Designing a minibinder against the FlgN protein from Rubripirellula

Target sequence: MNWSNRVETYLNELEQTANTIDVILDQTRMGTIGVEVTEVNESTRQLAAALEELEGKISQRDDLLRDPDAPSEGLTLSTKLLGSRQIDDARLAKRCRELAVVIEMTHTRAVSLFVCQYHLADLTTDLVRTLTRTGTPQTYQSAKRNEPKSKSGGGLFDEAA

Starting binder sequence: PPTVDDLRELVRDPLAIPRRDIPRLRRIYRELVDDGDDIDPAEVRRLNAALLAAEYAHRPRSV

Predicted structure:
């Protein structure tokens, strides 16, 4: 299999992985906004695993760059492909650049989502504690477990027996 | 040994964490989680989200 065909196969696999990550990102974002803690925990684990798979595929790029059949000039797959001046290689080079943009957006969305989760986890916890302290029938537990202090109450929900 | 409060301060700005510090902070996180049920599950999730943000902010983006 010639080098250009190996590059095309690599790009197909990368694109498939990126598309899978897009789906998981959407699921995780919806769960994060909807305050679905269990669903968010599971989809976050799936997202991290898919991002690790993407990292593994990106590291396979180094094997393509070091391939003895690879063009000697160029630091990236796209620059090596453009050196041949063949139309099919130019199309692959364009795919490389387009996929690089997609992967950059994917990383940015993932980082933004993790930062969002970091801040929202704090807010969600404080809201639950406040509602529990103020005598929400949690409720979920005996009245002794809810801190019975004033309606704005010190919460012992986490700590109530 | 580092506490949950120490880790919380160290990951306060996840995107500013130097790349070389991230493996150590992940290890501290794992040790704290292994201490059992003393840690609020919401805090565990929050710290993990911060570490994930830091870890993936440094990932390569070129193909």
């Amino acid at each position: 299999m010639n080098w250009s065909n190996r590059v095309e196969t690599y790009l197909n696999e990368l694109e498939q992985t990126a598309n899978t990550i897009d789906v998981i990102l959407d699921q995780t974002r919806m769960g994060t906004i909807g305050v679905e803690v269990t669903e968010v925990n599971e989809s976050t684990r799936q997202l991290a695993a898919a991002l690790e798979e993407l990292e593994g595929k990106i590291s396979q790029r180094d094997d393509l760059l070091r391939d003895p059949d690879a063009p000697s000039e160029g630091l990236t797959l796209s620059t090596k492909l453009l050196g041949s001046r063949q139309i099919d290689d130019a199309r692959l080079a364009k795919r490389c650049r387009e996929l690089a943009v997609v992967i950059e957006m994917t990383h940015t969305r993932a980082v933004s989502l993790f930062v969002c989760q970091y801040h929202l986890a704090d807010l969600t916890t404080d809201l639950v504690r406040t509602l529990t302290r103020t005598g929400t029938p949690q409720t979920y537990q005996s009245a002794k477990r809810n801190e019975p202090k004033s309606k704005s109450g010190g919460g012992l929900f986490d700590e109530a027996a | 040994p580092p506490t949950v409060d120490d880790l919380r301060e160290l990951v306060r700005d996840p995107l500013a964490i130097p790349r070389r510090d991230i493996p150590r902070l992940r290890r501290i996180y794992r040790e704290l989680v292994d201490d059992g049920d003393d840690i609020d599950p919401a805090e565990v999730r929050r710290l993990n989200a911060a570490l994930l943000a830091a870890e993936y902010a440094h990932r390569p983006r070129s193909v």

Every structure and outcome described here comes from computational prediction, not from measurement.

Round 1. What does L52F do to the starting design, the first reference, where Leu52 in the binder's third helix rests against target Phe114? Prediction: The change is computed to be unfavorable and is dropped. Phe52 keeps Phe114 and adds target Ala48. Elsewhere, binder Val11 gains a backbone hydrogen bond to target Tyr118, while binder Val63 loses target Ile103. The larger ring may disturb how the rest of the binder sits.

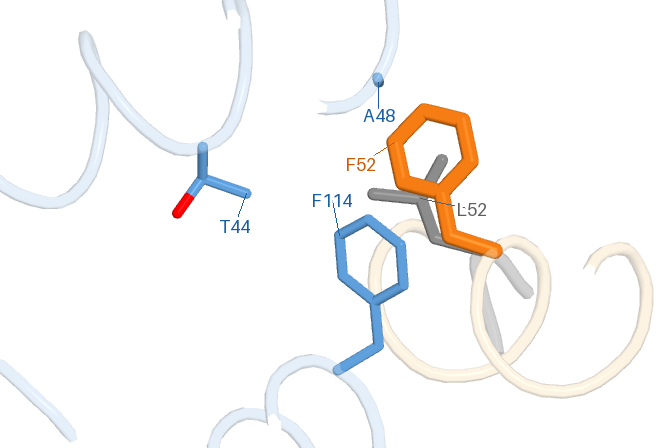
L52F beside target Thr44, Ala48 and Phe114, with the old side chain gray, the new one orange and target residues blue. Throughout, dashed lines are the polar contacts of just the one model drawn; the discussion ignores those that don't recur across predictions.

Round 2. Can three binder arginines be exchanged through R12Q/R59N/R61H? Arg12, in the first helix, makes a backbone hydrogen bond to target Tyr118. In the tail, Arg59 forms a salt bridge with target Glu55, and Arg61 touches target Glu104. Prediction: The predicted effect is strongly negative, with no reliable placement of the binder. Losing positive charge beside the two glutamates is a plausible cause, though the changes cannot be separated here.

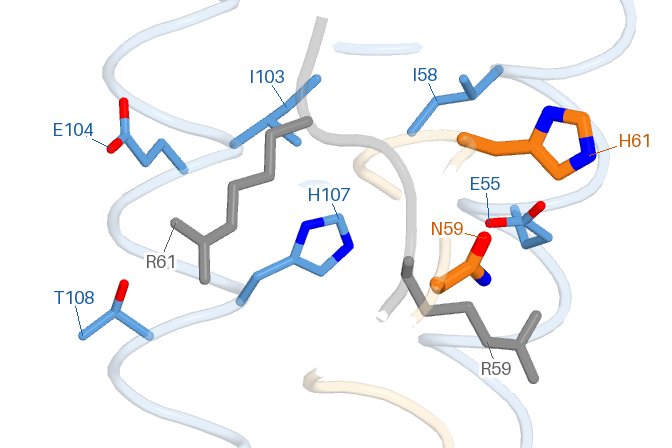
R59N and R61H overlaid on the reference pose, near target Glu55, Glu104 and His107.

Round 3. How does L52I/P60L/V63L fare? Binder Leu52 touches target Phe114. In the binder's tail, Pro60 and Val63 make backbone hydrogen bonds to target His107 and Arg61 respectively, and Val63 also lies against target Ala100 and Ile103. Prediction: The set is predicted to be severely damaging, and no dependable complex emerges. All three positions stay nonpolar, which suggests a problem of shape or backbone geometry.

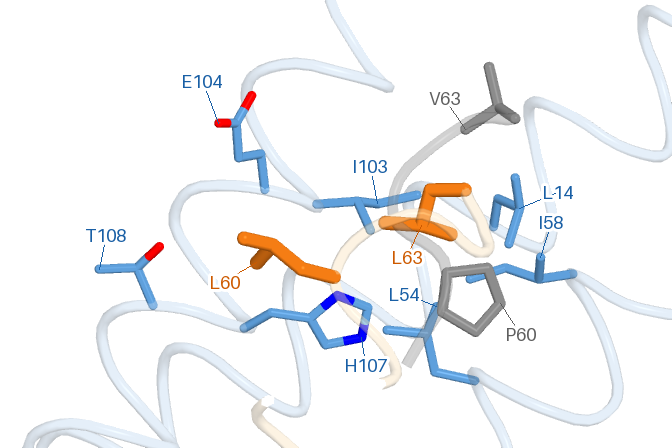
P60L and V63L superimposed on the reference pose, with target Ile58, Ile103 and His107.

Round 4. What follows from R12I/D40K/R46L? Binder Arg12 bonds through its backbone to target Tyr118, and loop residue Asp40 has no steady partner. Arg46, in the third helix, hydrogen-bonds to Tyr118 and lies along it and target Ala121 and Asp122. Prediction: These changes are expected to reduce affinity greatly. The binder cannot be positioned with confidence, so there are no contacts to show which change is responsible.

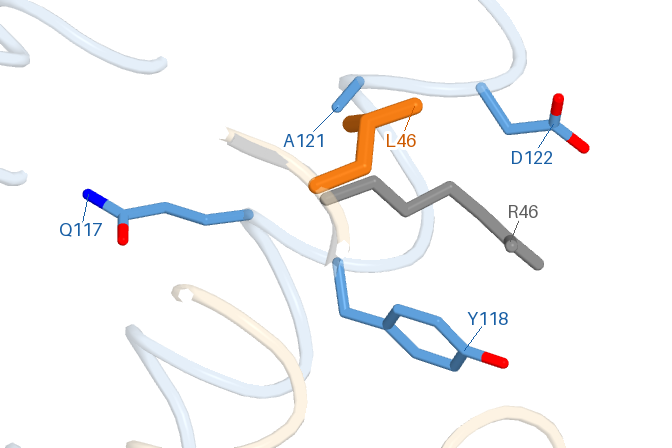
R46L laid onto the reference pose, beside target Tyr118, Ala121 and Asp122.

Round 5. What is the effect of V11G/A42F/L52F? Binder Val11, in the first helix, only grazes target Tyr118. In the third helix, Ala42 has no lasting target contact and Leu52 meets target Phe114. Prediction: The combination is computed to be highly unfavorable, leaving the binding position uncertain. L52F is already unfavorable alone, and a glycine may add to the cost by loosening the first helix.

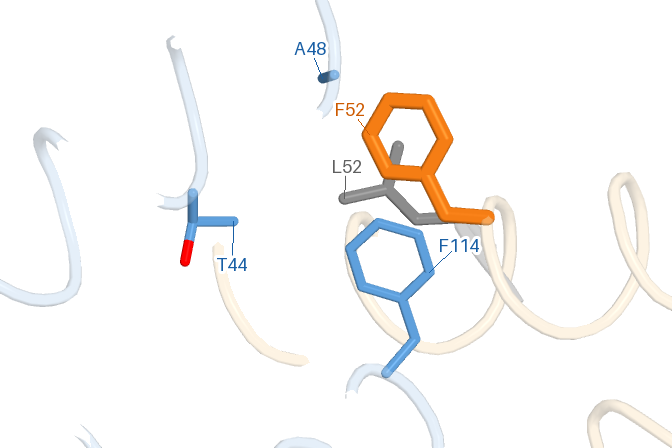
The L52F change of this round, with target Thr44, Ala48 and Phe114.

Round 6. What happens when Y56F removes the hydroxyl from binder Tyr56, a third-helix residue lying against target Leu51 and Phe114? Prediction: The change is predicted to be advantageous, and this design becomes the reference. The binder shifts, and Phe56 keeps both partners while adding target Ala48 and Glu52. Without a hydroxyl that needs water or a hydrogen-bond partner, the ring probably settles more easily into this largely nonpolar patch.

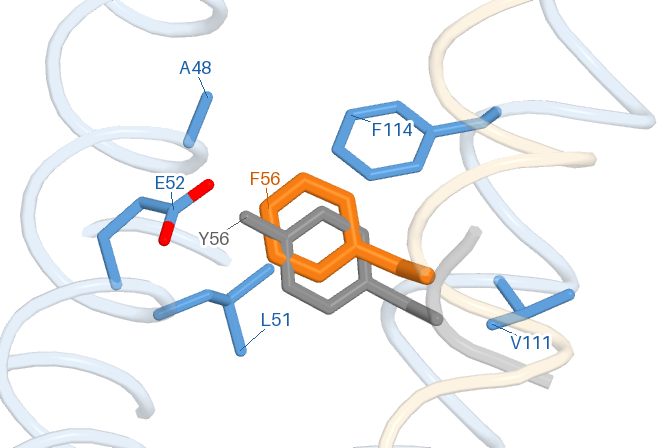
Y56F among target Ala48, Leu51, Glu52 and Phe114.

Round 7. How does the new reference respond to D40V/R45T/S62G? Binder Asp40 has no steady contact, third-helix Arg45 leans on target Val37 and Asn41, and tail residue Ser62 brushes target Ile58 and Arg61. Prediction: The predicted effect is negative, so the reference stands. The binder moves, Thr45 only skims Asn41, Val40 finds no partner, and Gly62 stays in marginal contact. Reduced reach at position 45 may contribute, but this round does not isolate it.

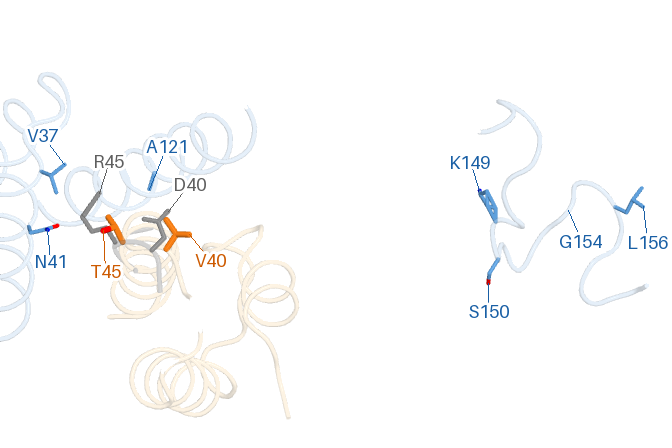
R45T and D40V, shown with target residues including Val37, Asn41 and Ala121.

Round 8. With Phe56 in place, what does L52F do where binder Leu52 still touches target Phe114? Prediction: It is expected to reduce affinity sharply. Phe52 reaches target Thr44 and Ala48 as well as Phe114, but binder Arg61 loses target Glu104. As in round 1, a local gain comes with a loss in the tail, suggesting that the ring does not suit the overall fit.

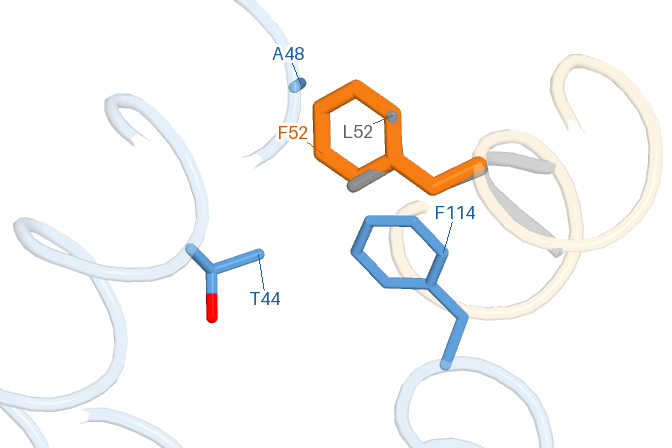
L52F in the Phe56 design, next to target Thr44, Ala48 and Phe114.

Round 9. What comes of R45Q alone, replacing the binder arginine that lies against target Val37 and Asn41? Prediction: This change is computed to be unfavorable. Gln45 trades both partners for target Val40. In this setting, the shorter, neutral side chain apparently fails to make up for the packing that arginine supplies.

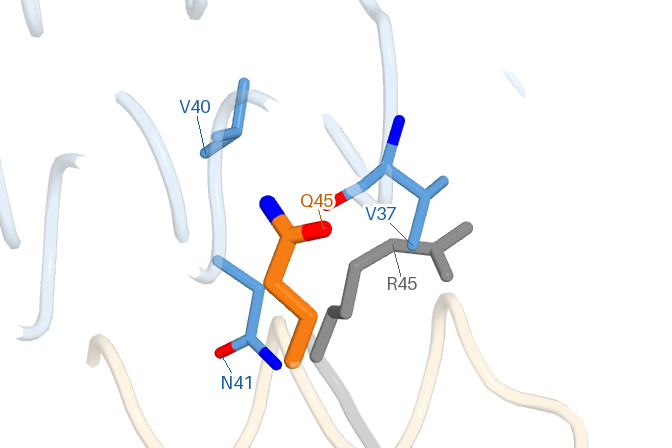
R45Q near target Val37, Val40 and Asn41.

Round 10. Does E43V matter, given that Glu43 in the binder's third helix has no consistent target contact? Prediction: The substitution is predicted to be damaging. Val43 has no steady partner either, and the binder shifts. Direct contacts do not explain the result, although valine's lower preference for helices or the lost charge might.

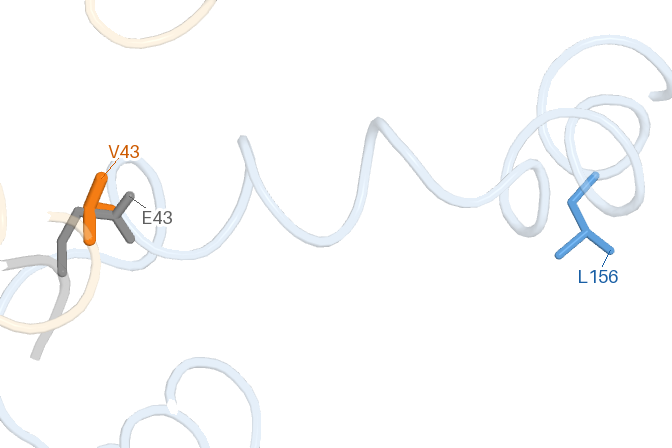
E43V shown with target Leu156.

Round 11. What does R46M do where binder Arg46 lies along target Tyr118, Ala121 and Asp122 and forms a salt bridge with that aspartate? Prediction: The change is expected to enhance affinity and is carried forward in a new reference. Met46 keeps the same packing partners without the salt bridge. Binder Arg8 now pairs with target Asp122 and Asp126 and touches target Thr125. Methionine seems to preserve the nonpolar reach of arginine while freeing the acidic patch for Arg8.

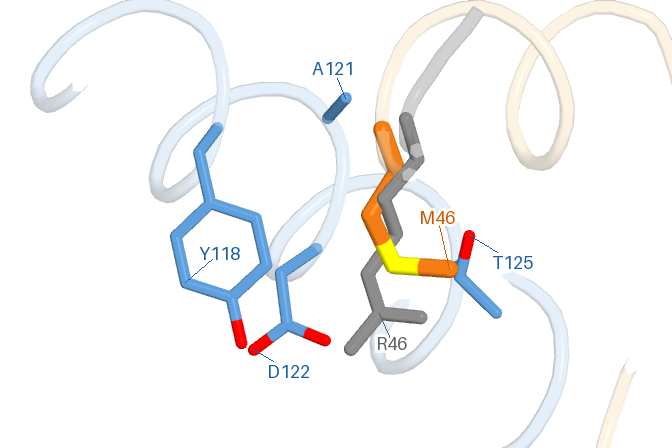
R46M beside target Tyr118, Ala121, Asp122 and Thr125.

Round 12. How does the binder's third helix take A50L/A53V/F56L? Ala50 faces target Tyr118, and Ala53 faces target Phe114 and Val115. Phe56 contacts target Ala48, Leu51, Glu52 and Phe114, with a backbone hydrogen bond to target His107. Prediction: The predicted effect is strongly negative, and no trustworthy arrangement of the complex results. Enlarging the alanines may crowd the interface while leucine underfills the ring's site, but no single change can be blamed yet.

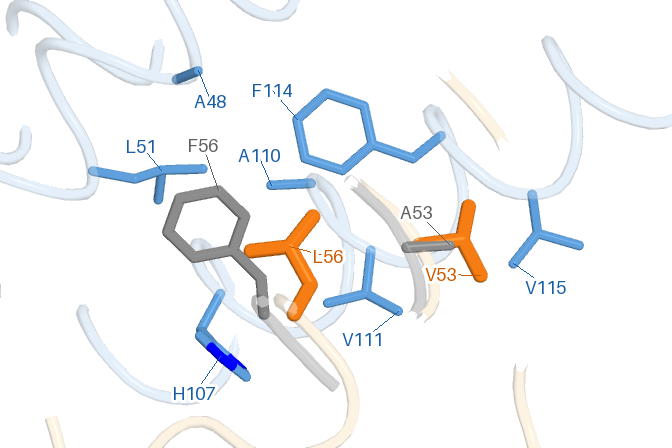
F56L and A53V overlaid on the reference pose, with target Leu51, Phe114 and Val115.

Round 13. What if M46Q puts a polar amide where binder Met46 meets target Tyr118, Ala121 and Asp122? Prediction: The result is computed to be very unfavorable. Gln46 still touches Tyr118 and Ala121 and hydrogen-bonds to Asp122, but binder Arg8 loses its salt bridges and its contact with target Thr125. Like arginine before it, glutamine may compete with Arg8 for Asp122, so a new hydrogen bond can come at a net cost.

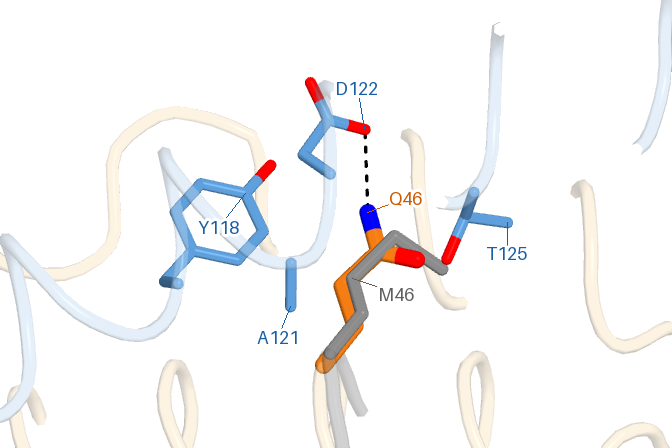
M46Q with target Tyr118, Ala121, Asp122 and Thr125.

Round 14. What does R12T do at the binder's first-helix position whose backbone hydrogen-bonds to target Tyr118? Prediction: The change is predicted to be tolerated, with essentially no difference, and the reference keeps Arg12. Thr12 makes the same bond, presumably because a main-chain interaction depends little on the side chain.

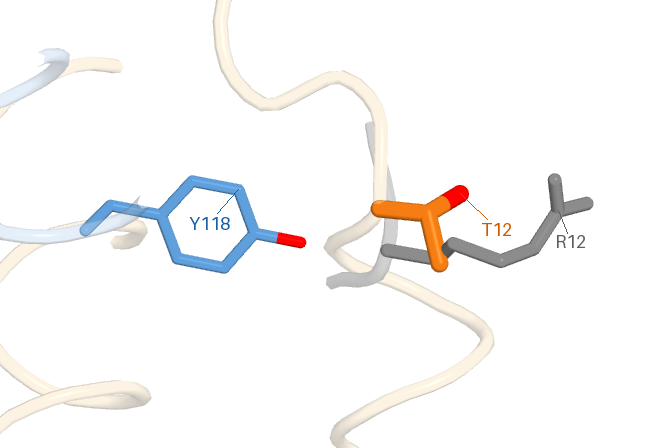
R12T next to target Tyr118.

Round 15. How does A50L fare by itself, enlarging the binder alanine that sits against target Tyr118? Prediction: It is expected to reduce affinity greatly, and the binder has no well-defined placement. There is probably room for little more than a methyl group against this tyrosine. This change alone could account for the outcome of round 12, which leaves the effects of A53V and F56L unknown.

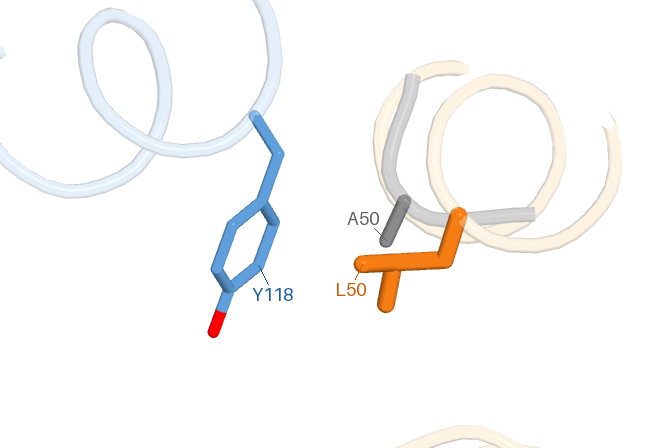
A50L beside target Tyr118.

Round 16. Can L52I, on its own, put an isomer in place of binder Leu52 against target Phe114? Prediction: The swap is predicted to be severely damaging, with no convincing bound arrangement. Isoleucine matches leucine in size but branches closer to the backbone, which may suit both the helix and the fit against Phe114 less well.

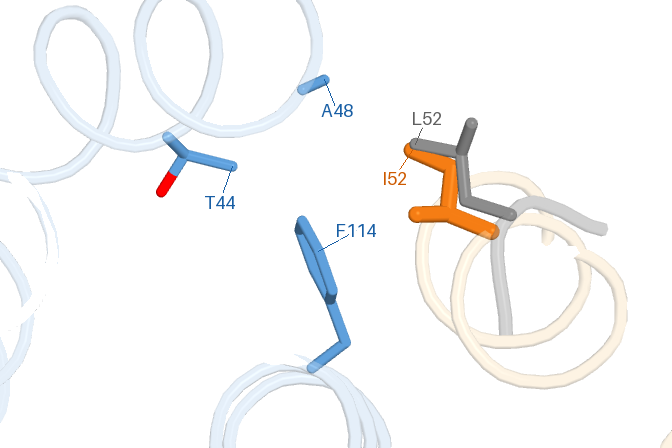
L52I with target Thr44, Ala48 and Phe114.

Round 17. What about L52A, which trims the same binder leucine facing target Phe114 to a methyl group? Prediction: This is computed to be highly unfavorable, and the binder's position is again unresolved. Alanine is probably too short to pack well. Taken with phenylalanine and isoleucine, it suggests that the site depends on both the size and the shape of leucine.

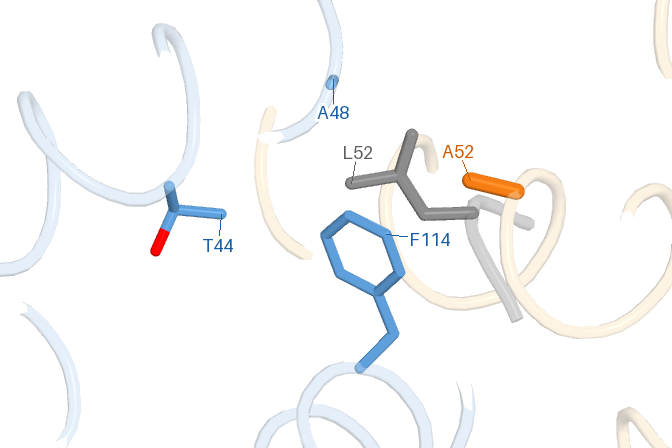
L52A near target Thr44, Ala48 and Phe114.

Round 18. What results from R45Q/A49L/R61P? In the binder's third helix, Arg45 touches target Val37, and Ala49 touches target Gln117 and Tyr118. In its tail, Arg61 now rests on target His107. Prediction: The predicted effect is positive, and all three changes enter the reference. Gln45 hydrogen-bonds to target Thr44, Leu49 adds Thr44 to the alanine's partners, and Pro61 meets target Ile103 and His107. Binder Val11 and Ser62 gain backbone hydrogen bonds to target Tyr118 and Arg61 respectively, and binder Val63 reaches target Ile58. Leucine may fill spare room while proline steadies the tail. Since R45Q alone is unfavorable in round 9, its effect may depend on its neighbors or be outweighed by them, and no one change can take the credit.

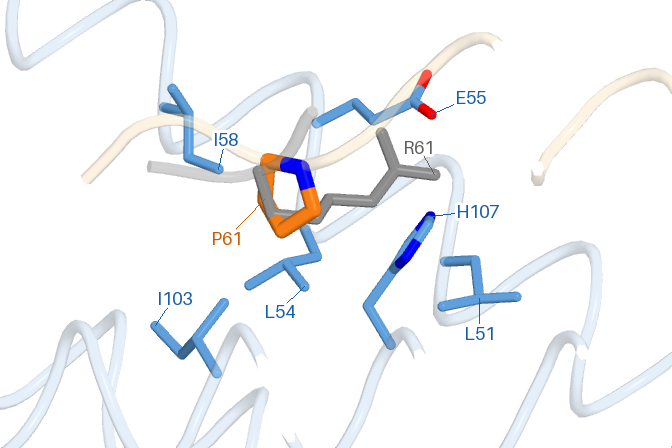
R61P with target residues including Ile58, Ile103 and His107.

The best design overall is that of round 18. It carries R45Q/R46M/A49L/Y56F/R61P and is computed to be far more favorable than the start, with a confidently modelled interface.

Final binder sequence: PPTVDDLRELVRDPLAIPRRDIPRLRRIYRELVDDGDDIDPAEVQMLNLALLAAEFAHRPPSV

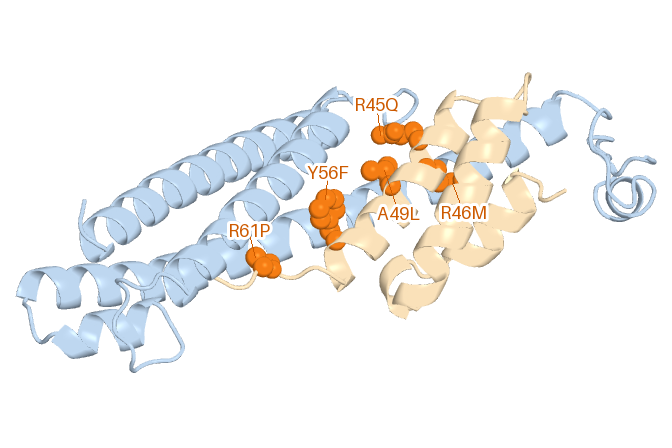
The whole final complex, with the target pale blue, the binder pale orange and the side chains that differ from the start as orange spheres.

What does this target want from a binder? The predictions favor a helix that presents a closely fitted nonpolar face to target Phe114 and Tyr118. On the binder, that means leucine at 52, phenylalanine over tyrosine at 56, and a small residue at 50. Ala53 and Leu49 complete this face, though neither position is varied alone. At 46, the flexible, nonpolar methionine is preferred, apparently because it leaves target Asp122 and Asp126 to binder Arg8.

Charged and polar contacts surround this core in the final model. Binder Asp5 and Glu43 pair with target Arg129, binder Arg59 pairs with target Glu52 and Glu55, and binder Gln45 bonds to target Thr44. The backbone of binder residues 11 and 12 holds target Tyr118, and position 12 accepts threonine in an earlier reference. In the tail, Pro61 and Val63 supply nonpolar contacts around target Ile103.

The predictions argue against a bulky side chain at binder position 50, an aromatic, beta-branched or very small one at 52, and arginine or glutamine at 46. They also disfavor valine at 43, shortening Arg45 on its own, and removing the arginines at 12, 59 and 61 together. Added contacts are favored when they leave the rest of the interface intact or improve it.